# Nanobody edits against a Nocardia DUF7683 domain-containing protein

Target, the DUF7683 domain-containing protein from Nocardia: MRLVVTVFDNASAGLVEEVDVTAVGHESAAELLGVPFENLVYVQPLNSEQVSEISRRTGIALTVDTDKRSYFLEGQAEFPGETWPPVDADE

Starting nanobody, numbered sequentially along its chain: QVQLQESGGGLVQAGGSLRLSCKASGISVSINFMTWYRQAPGKERELVALITSGGSTLTVDSVKGRFTISRDNVQNTVYLEMNNLKPEDTAVYYCNAYDRSTRDNYWGQGTQVTVSS

This is the structural model for those sequences.
């Protein structure tokens, strides 16, 4: 499972950016969000401080503008071309 | 076919309360992102509150403590309880459903909230 920050424009609600942040570590991500590790399968909202901390921990530049954008952490499949979650994820 | 229908808007005096409803069909409020947005005249649309599939909520600072987002999974409906309303809360309020698997957005028609002083 890859960890991805998804970025949405508040005015259009359109997806404007996806950034692979799997390098932050699943356990580290759960700690940062203050959620149980098993809850990382759910999409989690991020505040500006959490986005900045993910950027700091991974070295990946993330622009933070929560007035105009919304940020989420979600798990995605590692295989390109499949929708997430996979339609046959439960078998 | 996905449809979102907002209701509960209206004219209210400052300090008053309103409860907005967003009834969804063709999409489940329990497994997708549900968000309330608002747009005041001459301003960009802004996020107000959201609720995730896991039940976590986010509320912007300008309405924190006054607005509460919730959902009823049986009625497939999302609510925005608005208390201690101020004139700056005057806007059209939109419900948005975000299907995480298809990455599609769905919008309601909006409901007008007008707060007089």
């Amino acid at each position: 499972m890859r960890l991805v920050v998804t970025v949405f424009d508040n005015a259009s609600a359109g997806l404007v950016e996806e950034v692979d942040v799997t390098a932050v570590g699943h356990e580290s991500a759960a700690e940062l969000l203050g959620v149980p590790f098993e809850n990382l399968v759910y999409v989690q909202p991020l505040n500006s401080e959490q986005v900045s901390e993910i950027s700091r921990r991974t070295g990946i530049a993330l622009t933070v503008d929560t007035d105009k954008r919304s940020y989420f952490l979600e798990g995605q499949a590692e295989f390109p071309g499949e929708t997430w979650p996979p339609v046959d994820a439960d078998e | 076919q996905v449809q979102l229908q907002e209701s509960g808007g209206g004219l209210v005096q400052a300090g008053g309360s309103l409860r907005l409803s967003c009834k969804a069909s063709g999409i489940s409020v329990s497994i997708n992102f549900m968000t309330w947005y608002r747009q005041a005249p001459g301003k960009e649309r802004e996020l107000v509150a959201l609720i995730t599939s896991g039940g976590s909520t986010l509320t912007v600072d300008s309405v924190k403590g006054r607005f509460t987002i919730s959902r009823d999974n049986v009625q497939n409906t999302v609510y925005l309880e608005m208390n201690n309303l101020k004139p700056e809360d005057t806007a059209v309020y939109y419900c948005n459903a975000y299907d995480r698997s298809t990455r599609d957005n769905y919008w309601g028609q909006g409901t007008q909230v007008t707060v007089s002083s």

All structures and outcomes here were computed by a prediction model, not measured, and real binding may differ.

## Step 1: N96L and R103Q

The starting binder had no reliable pose, so its CDR3 residues Asn96 and Arg103 had no assignable partners. With leucine and glutamine there, predicted binding deteriorated. The variant could not be placed either, leaving the cause unknown.

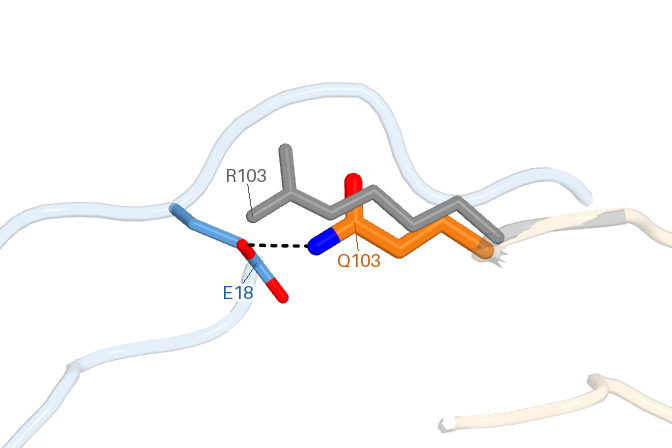
R103Q near target Glu18, with the old binder laid onto the new pose, the old side chain gray, the new one orange and target residues blue. In every panel, a dashed line is a polar contact in that particular model; the text follows the consensus of the predictions, so the two can differ.

## Step 2: S53A and N96I

These edits replaced the polar Ser53 in CDR2 and Asn96 in CDR3 with nonpolar residues. Their predicted effect, judged against the starting design, was a reduction in binding. No credible interface emerged to explain it.

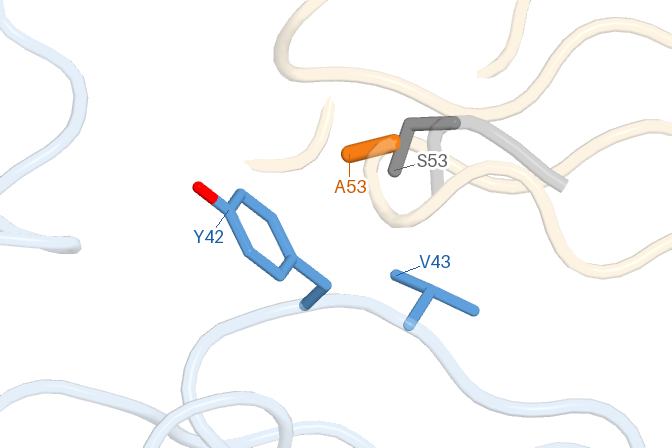
S53A beside target Tyr42 and Val43.

## Step 3: R100Y and R103Y

Two CDR3 arginines traded positive charge for aromatic rings. This lowered the expected affinity, and the binder's position remained uncertain.

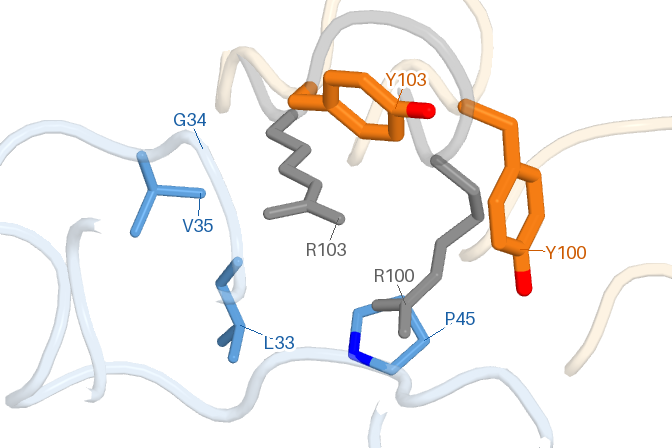
R100Y and R103Y near target Leu33, Gly34, Val35 and Pro45, with the old binder laid onto the new pose.

## Step 4: F33M, N96E and R103L

Phe33 in CDR1 became a flexible methionine, while CDR3 gained an acid and lost a base. The modelled hold on the target was weaker. Without a dependable pose, no single edit could be blamed.

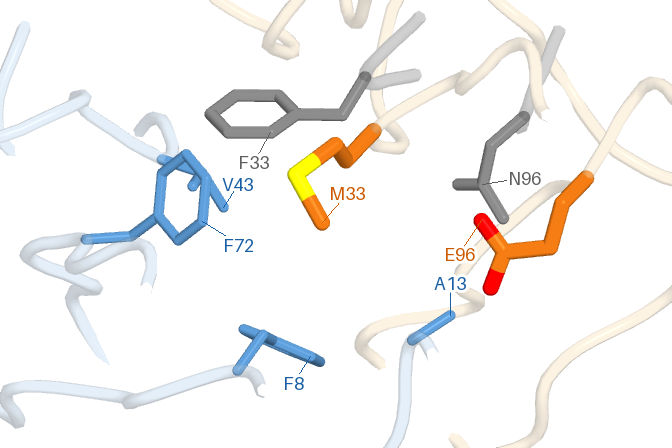
F33M and N96E with target Phe8, Ala13, Val43 and Phe72.

## Step 5: L58W, Y98F and N105I

Leu58 in CDR2 grew larger, and Tyr98 and Asn105 in CDR3 lost their polar groups. Predicted binding deteriorated. The extra hydrophobic surface produced no settled interface, and the starting sequence remained the working design.

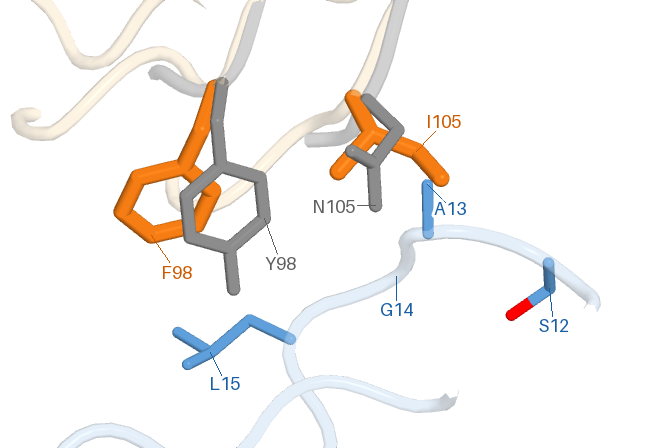
N105I and Y98F near target Ser12 through Leu15, with the old binder laid onto the new pose.

## Step 6: F33M and S53D

Phe33 in CDR1 and Ser53 in CDR2, still without known partners, became methionine and aspartate. The predicted effect was a large improvement, and this became the working design.

A well-defined pose appeared. Binder Met33 lay against target Phe8 and Phe72, while binder Asp53 met target Tyr42 and Val43 and hydrogen-bonded to the Val43 backbone. Methionine plausibly molded itself to the two rings while aspartate anchored CDR2. F33M had not rescued step 4, however, and neither edit was tested alone.

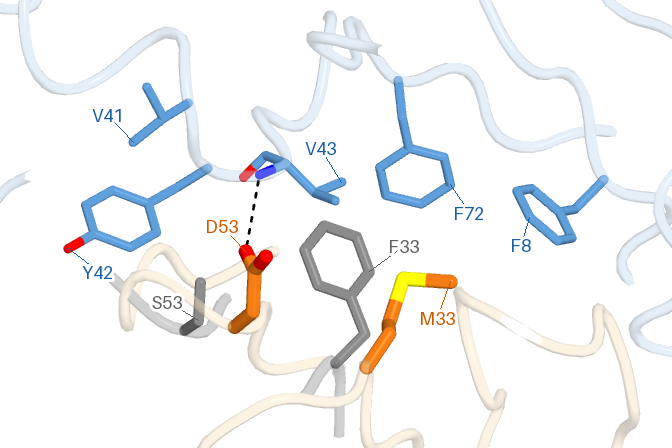
F33M and S53D with target Phe8, Tyr42, Val43 and Phe72.

## Step 7: Y98N and R103T

Binder Tyr98 had rested on target Phe8, and binder Arg103 had lain along target Leu15 and formed a salt bridge with Glu18. Shortening both sharply lowered the expected affinity. The pose became unreliable, perhaps because CDR3 lost an aromatic contact and a charge pair together.

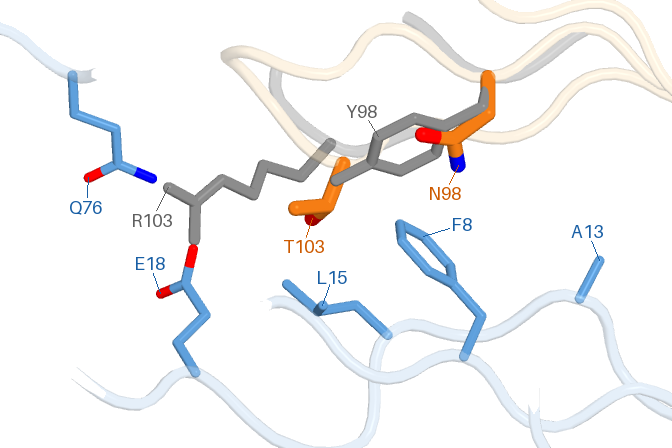
R103T and Y98N near target Phe8, Leu15 and Glu18, with the variant laid onto the earlier design's pose.

## Step 8: R103T and N105D

Arg103 was replaced again, now alongside binder Asn105, which had touched target Ala13 and hydrogen-bonded to its backbone. The modelled hold was much weaker, with no dependable placement. Threonine cannot form a salt bridge, and aspartate cannot donate a side-chain hydrogen bond, so either edit could have contributed.

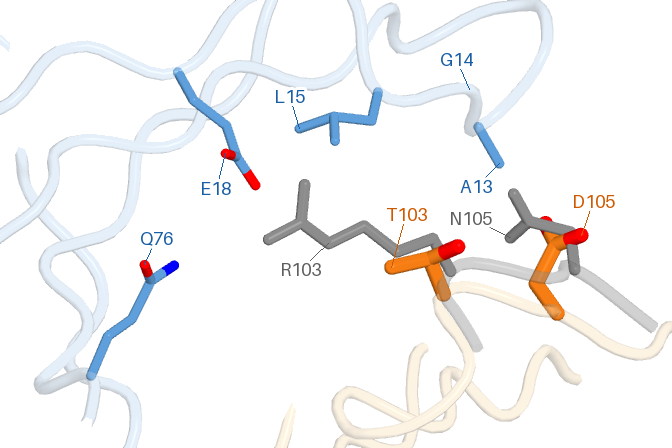
N105D and R103T with target Ala13, Leu15 and Glu18.

## Step 9: M33L, D53W and Y98V

Binder Met33 and Tyr98 had shared target Phe8, with Met33 also reaching Phe72, and binder Asp53 had bonded to the target's Val43 backbone. Predicted binding deteriorated greatly. The pose was lost, possibly because branched side chains fitted the rings poorly or tryptophan crowded the backbone site.

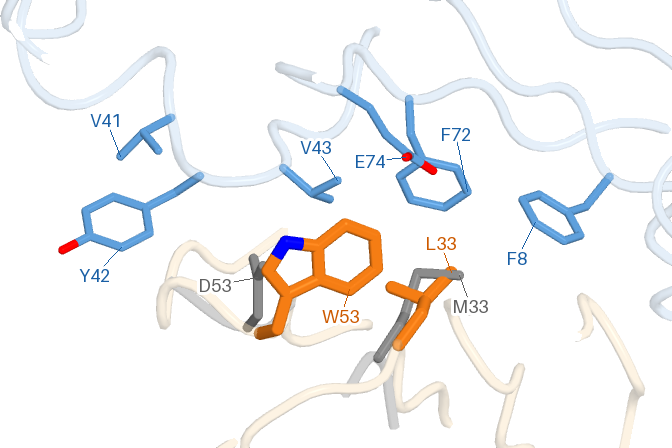
D53W and M33L with target Phe8, Tyr42, Val43 and Phe72.

## Step 10: S56F and N105Q

Binder Ser56 in CDR2 had hydrogen-bonded to target Gln44 and touched Pro45, while binder Asn105 held target Ala13. The predicted effect was an improvement, and both edits entered the working design.

Phe56 gave up the hydrogen bond but spread across target Val35, Asn39, Tyr42, Gln44 and Pro45. Gln105, still an amide, kept both interactions with Ala13. Elsewhere, binder Thr52 reached target Pro45, and binder Arg100 bonded to the target's Val41 backbone. Broader coverage may explain the gain, though the edits were not separated.

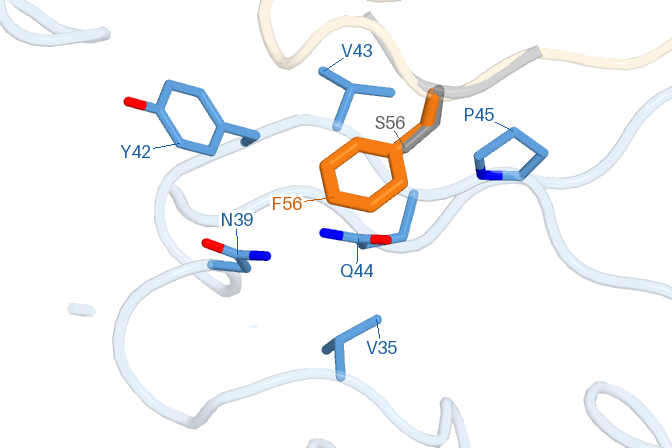
S56F with target Val35, Asn39, Tyr42, Gln44 and Pro45.

## Step 11: N96P, S101A and R103K

In CDR3, Asn96 had only grazed target Ala13 and Ser101 target Trp84, while Arg103 engaged target Leu15 and Glu18. These edits sharply lowered the expected affinity and left no trustworthy pose. Lysine preserved the charge but perhaps not the geometry, and proline may have distorted the base of the loop.

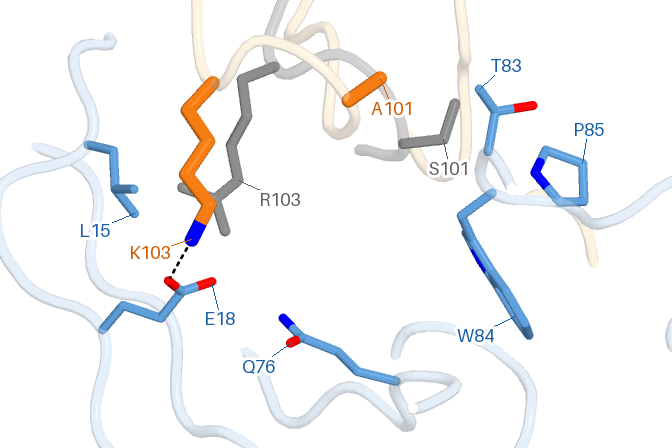
R103K and S101A with target Leu15, Glu18 and Trp84.

## Step 12: G54N and R100P

Binder Gly54 in CDR2 had brushed target Tyr42. Binder Arg100 had touched target Val43 and Pro85, bonded to the Val41 and Gly75 backbones and paired with Glu74. The variant's modelled hold was weaker.

Asn54 settled against Tyr42, but Pro100 retained only Val43. The pose shifted, separating binder Met33 from target Phe8 and binder Leu47 from target Asn10, and breaking binder Thr52's bond to the Val43 backbone. That wider disturbance probably mattered.

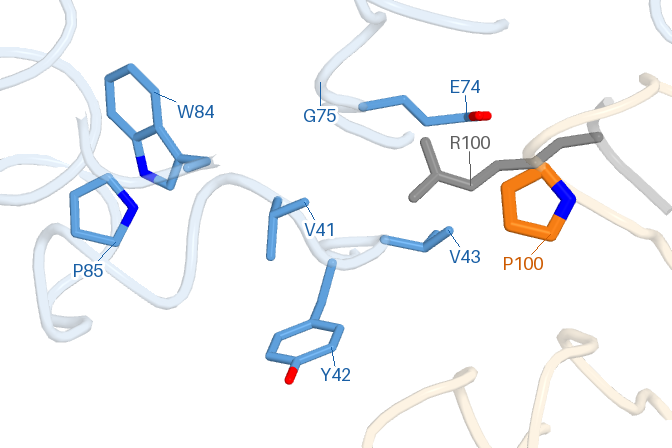
R100P with target Val41, Val43, Glu74, Gly75 and Pro85.

## Step 13: I31Y, N96S and Y98E

Binder Ile31 in CDR1 had no lasting partner, Asn96 skimmed target Ala13, and Tyr98 rested on target Phe8. Predicted binding deteriorated greatly.

Neither Tyr31 nor Ser96 made stable contact. Glu98 still met Phe8, but a carboxylate probably suited that nonpolar ring poorly. Binder Arg103 also left target Leu15 and took over the Glu74 salt bridge from binder Arg100.

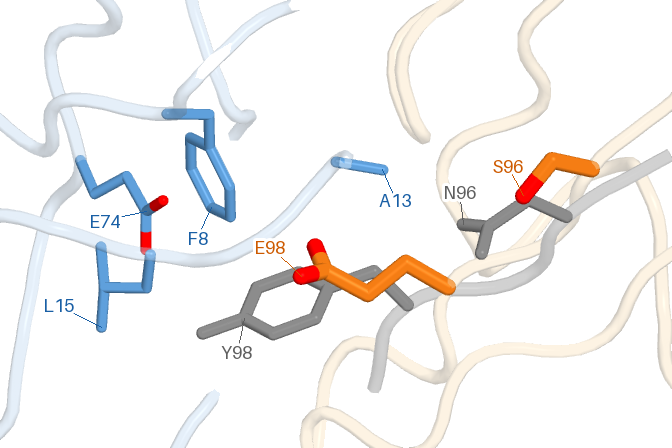
Y98E and N96S with target Phe8, Ala13, Leu15 and Glu74.

## Step 14: G54V and Q105V

Binder Gly54 had sat at the edge of target Tyr42, and binder Gln105 had bonded to the target's Ala13 backbone. The predicted effect was a large reduction in binding, with no convincing pose. Valine may have strained the CDR2 turn at 54, and it offered no polar side chain at 105.

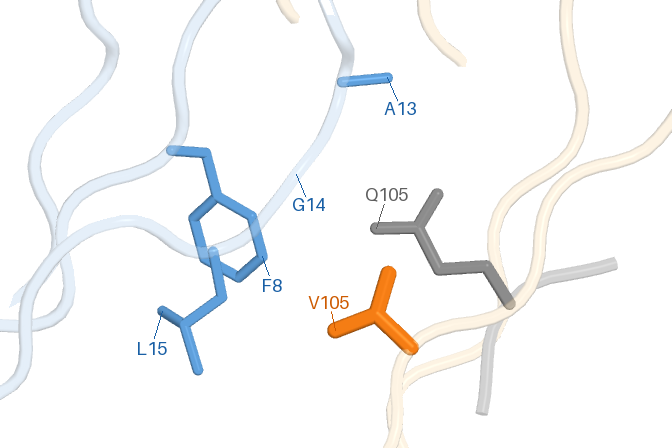
Q105V with target Phe8, Ala13, Gly14 and Leu15.

## Step 15: D53F, R100Y and R103Y

Binder Asp53 had bonded to the target's Val43 backbone, and Arg100 and Arg103 had paired with target Glu74 and Glu18. Making all three aromatic lowered the expected affinity.

The binder docked differently, with Tyr100 at target Pro45, Tyr103 at target Gly34 and Phe53 without a steady partner. Removing these polar anchors together probably released the earlier orientation.

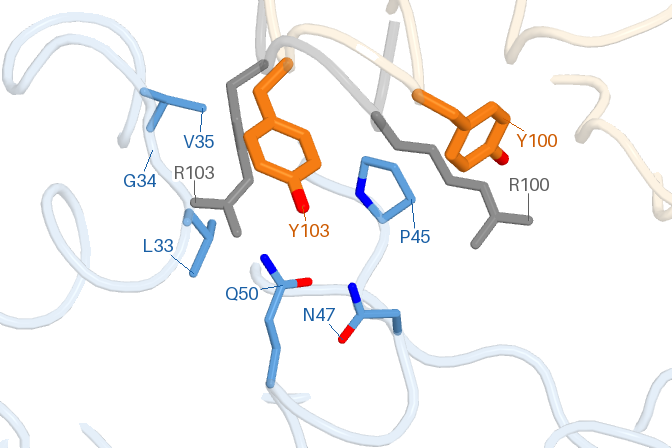
R100Y and R103Y near target Gly34, Val35 and Pro45, with the old binder laid onto the new pose.

## Step 16: F56S, Y98W and R100Y

Binder Phe56 had covered the target patch around Tyr42 and Pro45, Tyr98 had met target Phe8, and Arg100 had held target Glu74 and nearby backbone. The modelled hold was stronger, and all three edits entered the working design.

Ser56 recovered its Gln44 hydrogen bond and still touched Pro45. Trp98 spanned target Phe8 and Leu15, although binder Arg103 left Leu15. Tyr100 lay against target Val43 and Glu74, and binder Thr52 gained target Phe72. The larger ring at 98 may have filled the nonpolar patch better, but no edit was isolated. Unlike in steps 3 and 15, R100Y here came with Arg103 intact.

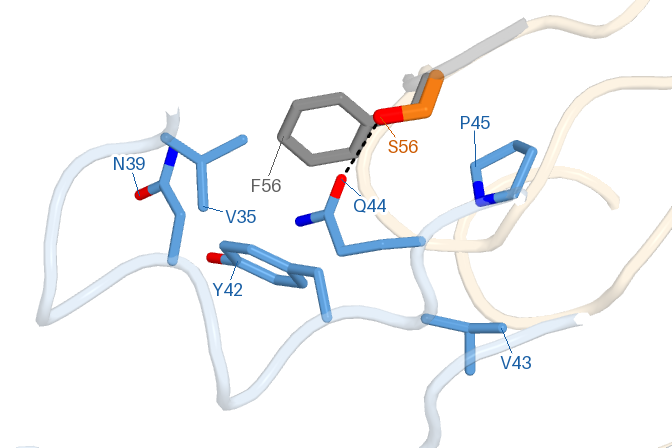
F56S with target Val35, Asn39, Tyr42, Gln44 and Pro45.

## Step 17: L50V and D53T

In CDR2, Leu50 had touched target Phe72, and Asp53 had engaged target Tyr42 and Val43. Predicted binding deteriorated.

Val50 kept Phe72, and Thr53 kept the backbone bond but lost the close fit against Tyr42 and Val43. Binder Thr52 also left target Pro45. Looser CDR2 packing apparently outweighed a new bond from binder Gln105 to the target's Ser12 backbone.

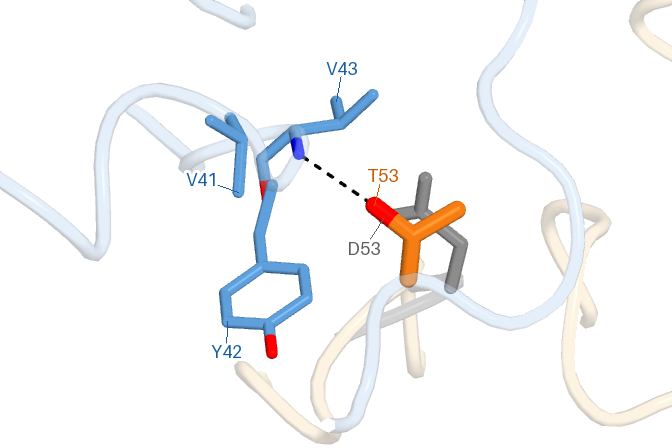
D53T with target Val41, Tyr42 and Val43.

## The resulting design

The step 16 design was the best overall, with a confidently modelled interface and far better predicted binding than the start. It carried F33M, S53D, Y98W, R100Y and N105Q.

Final sequence: QVQLQESGGGLVQAGGSLRLSCKASGISVSINMMTWYRQAPGKERELVALITDGGSTLTVDSVKGRFTISRDNVQNTVYLEMNNLKPEDTAVYYCNAWDYSTRDQYWGQGTQVTVSS

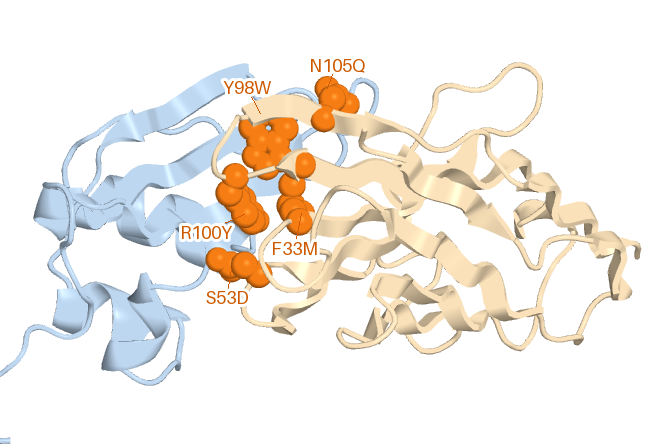
The whole final complex, with the target pale blue, the binder pale orange and side chains that differ from the start as orange spheres.

## What this target wants

The predictions favored nonpolar cover for target Phe8, Leu15 and Phe72, supplied by binder Met33, Leu50 and a large aromatic at 98. Along target Tyr42 through Pro45, they favored compact polar residues, with binder Thr52 and Asp53 bonding to the Val43 backbone and Leu58 supporting Pro45. Position 56 accommodated serine or phenylalanine, and position 100 arginine or tyrosine.

They also favored binder Arg103 opposite target Glu18 and an amide at 105 beside target Ala13. Binder framework residues Tyr37, Glu44, Arg45, Leu47 and Trp107 completed the interface around the target's Asn10 to Ala13 loop.

Changes to avoid included bulky rings at 53, small or acidic residues at 98, proline in CDR3, and any replacement of Gly54, Asn96 or Arg103. Every variant with such a change was predicted to bind worse, but each carried other edits too, so these are inferences about individual positions.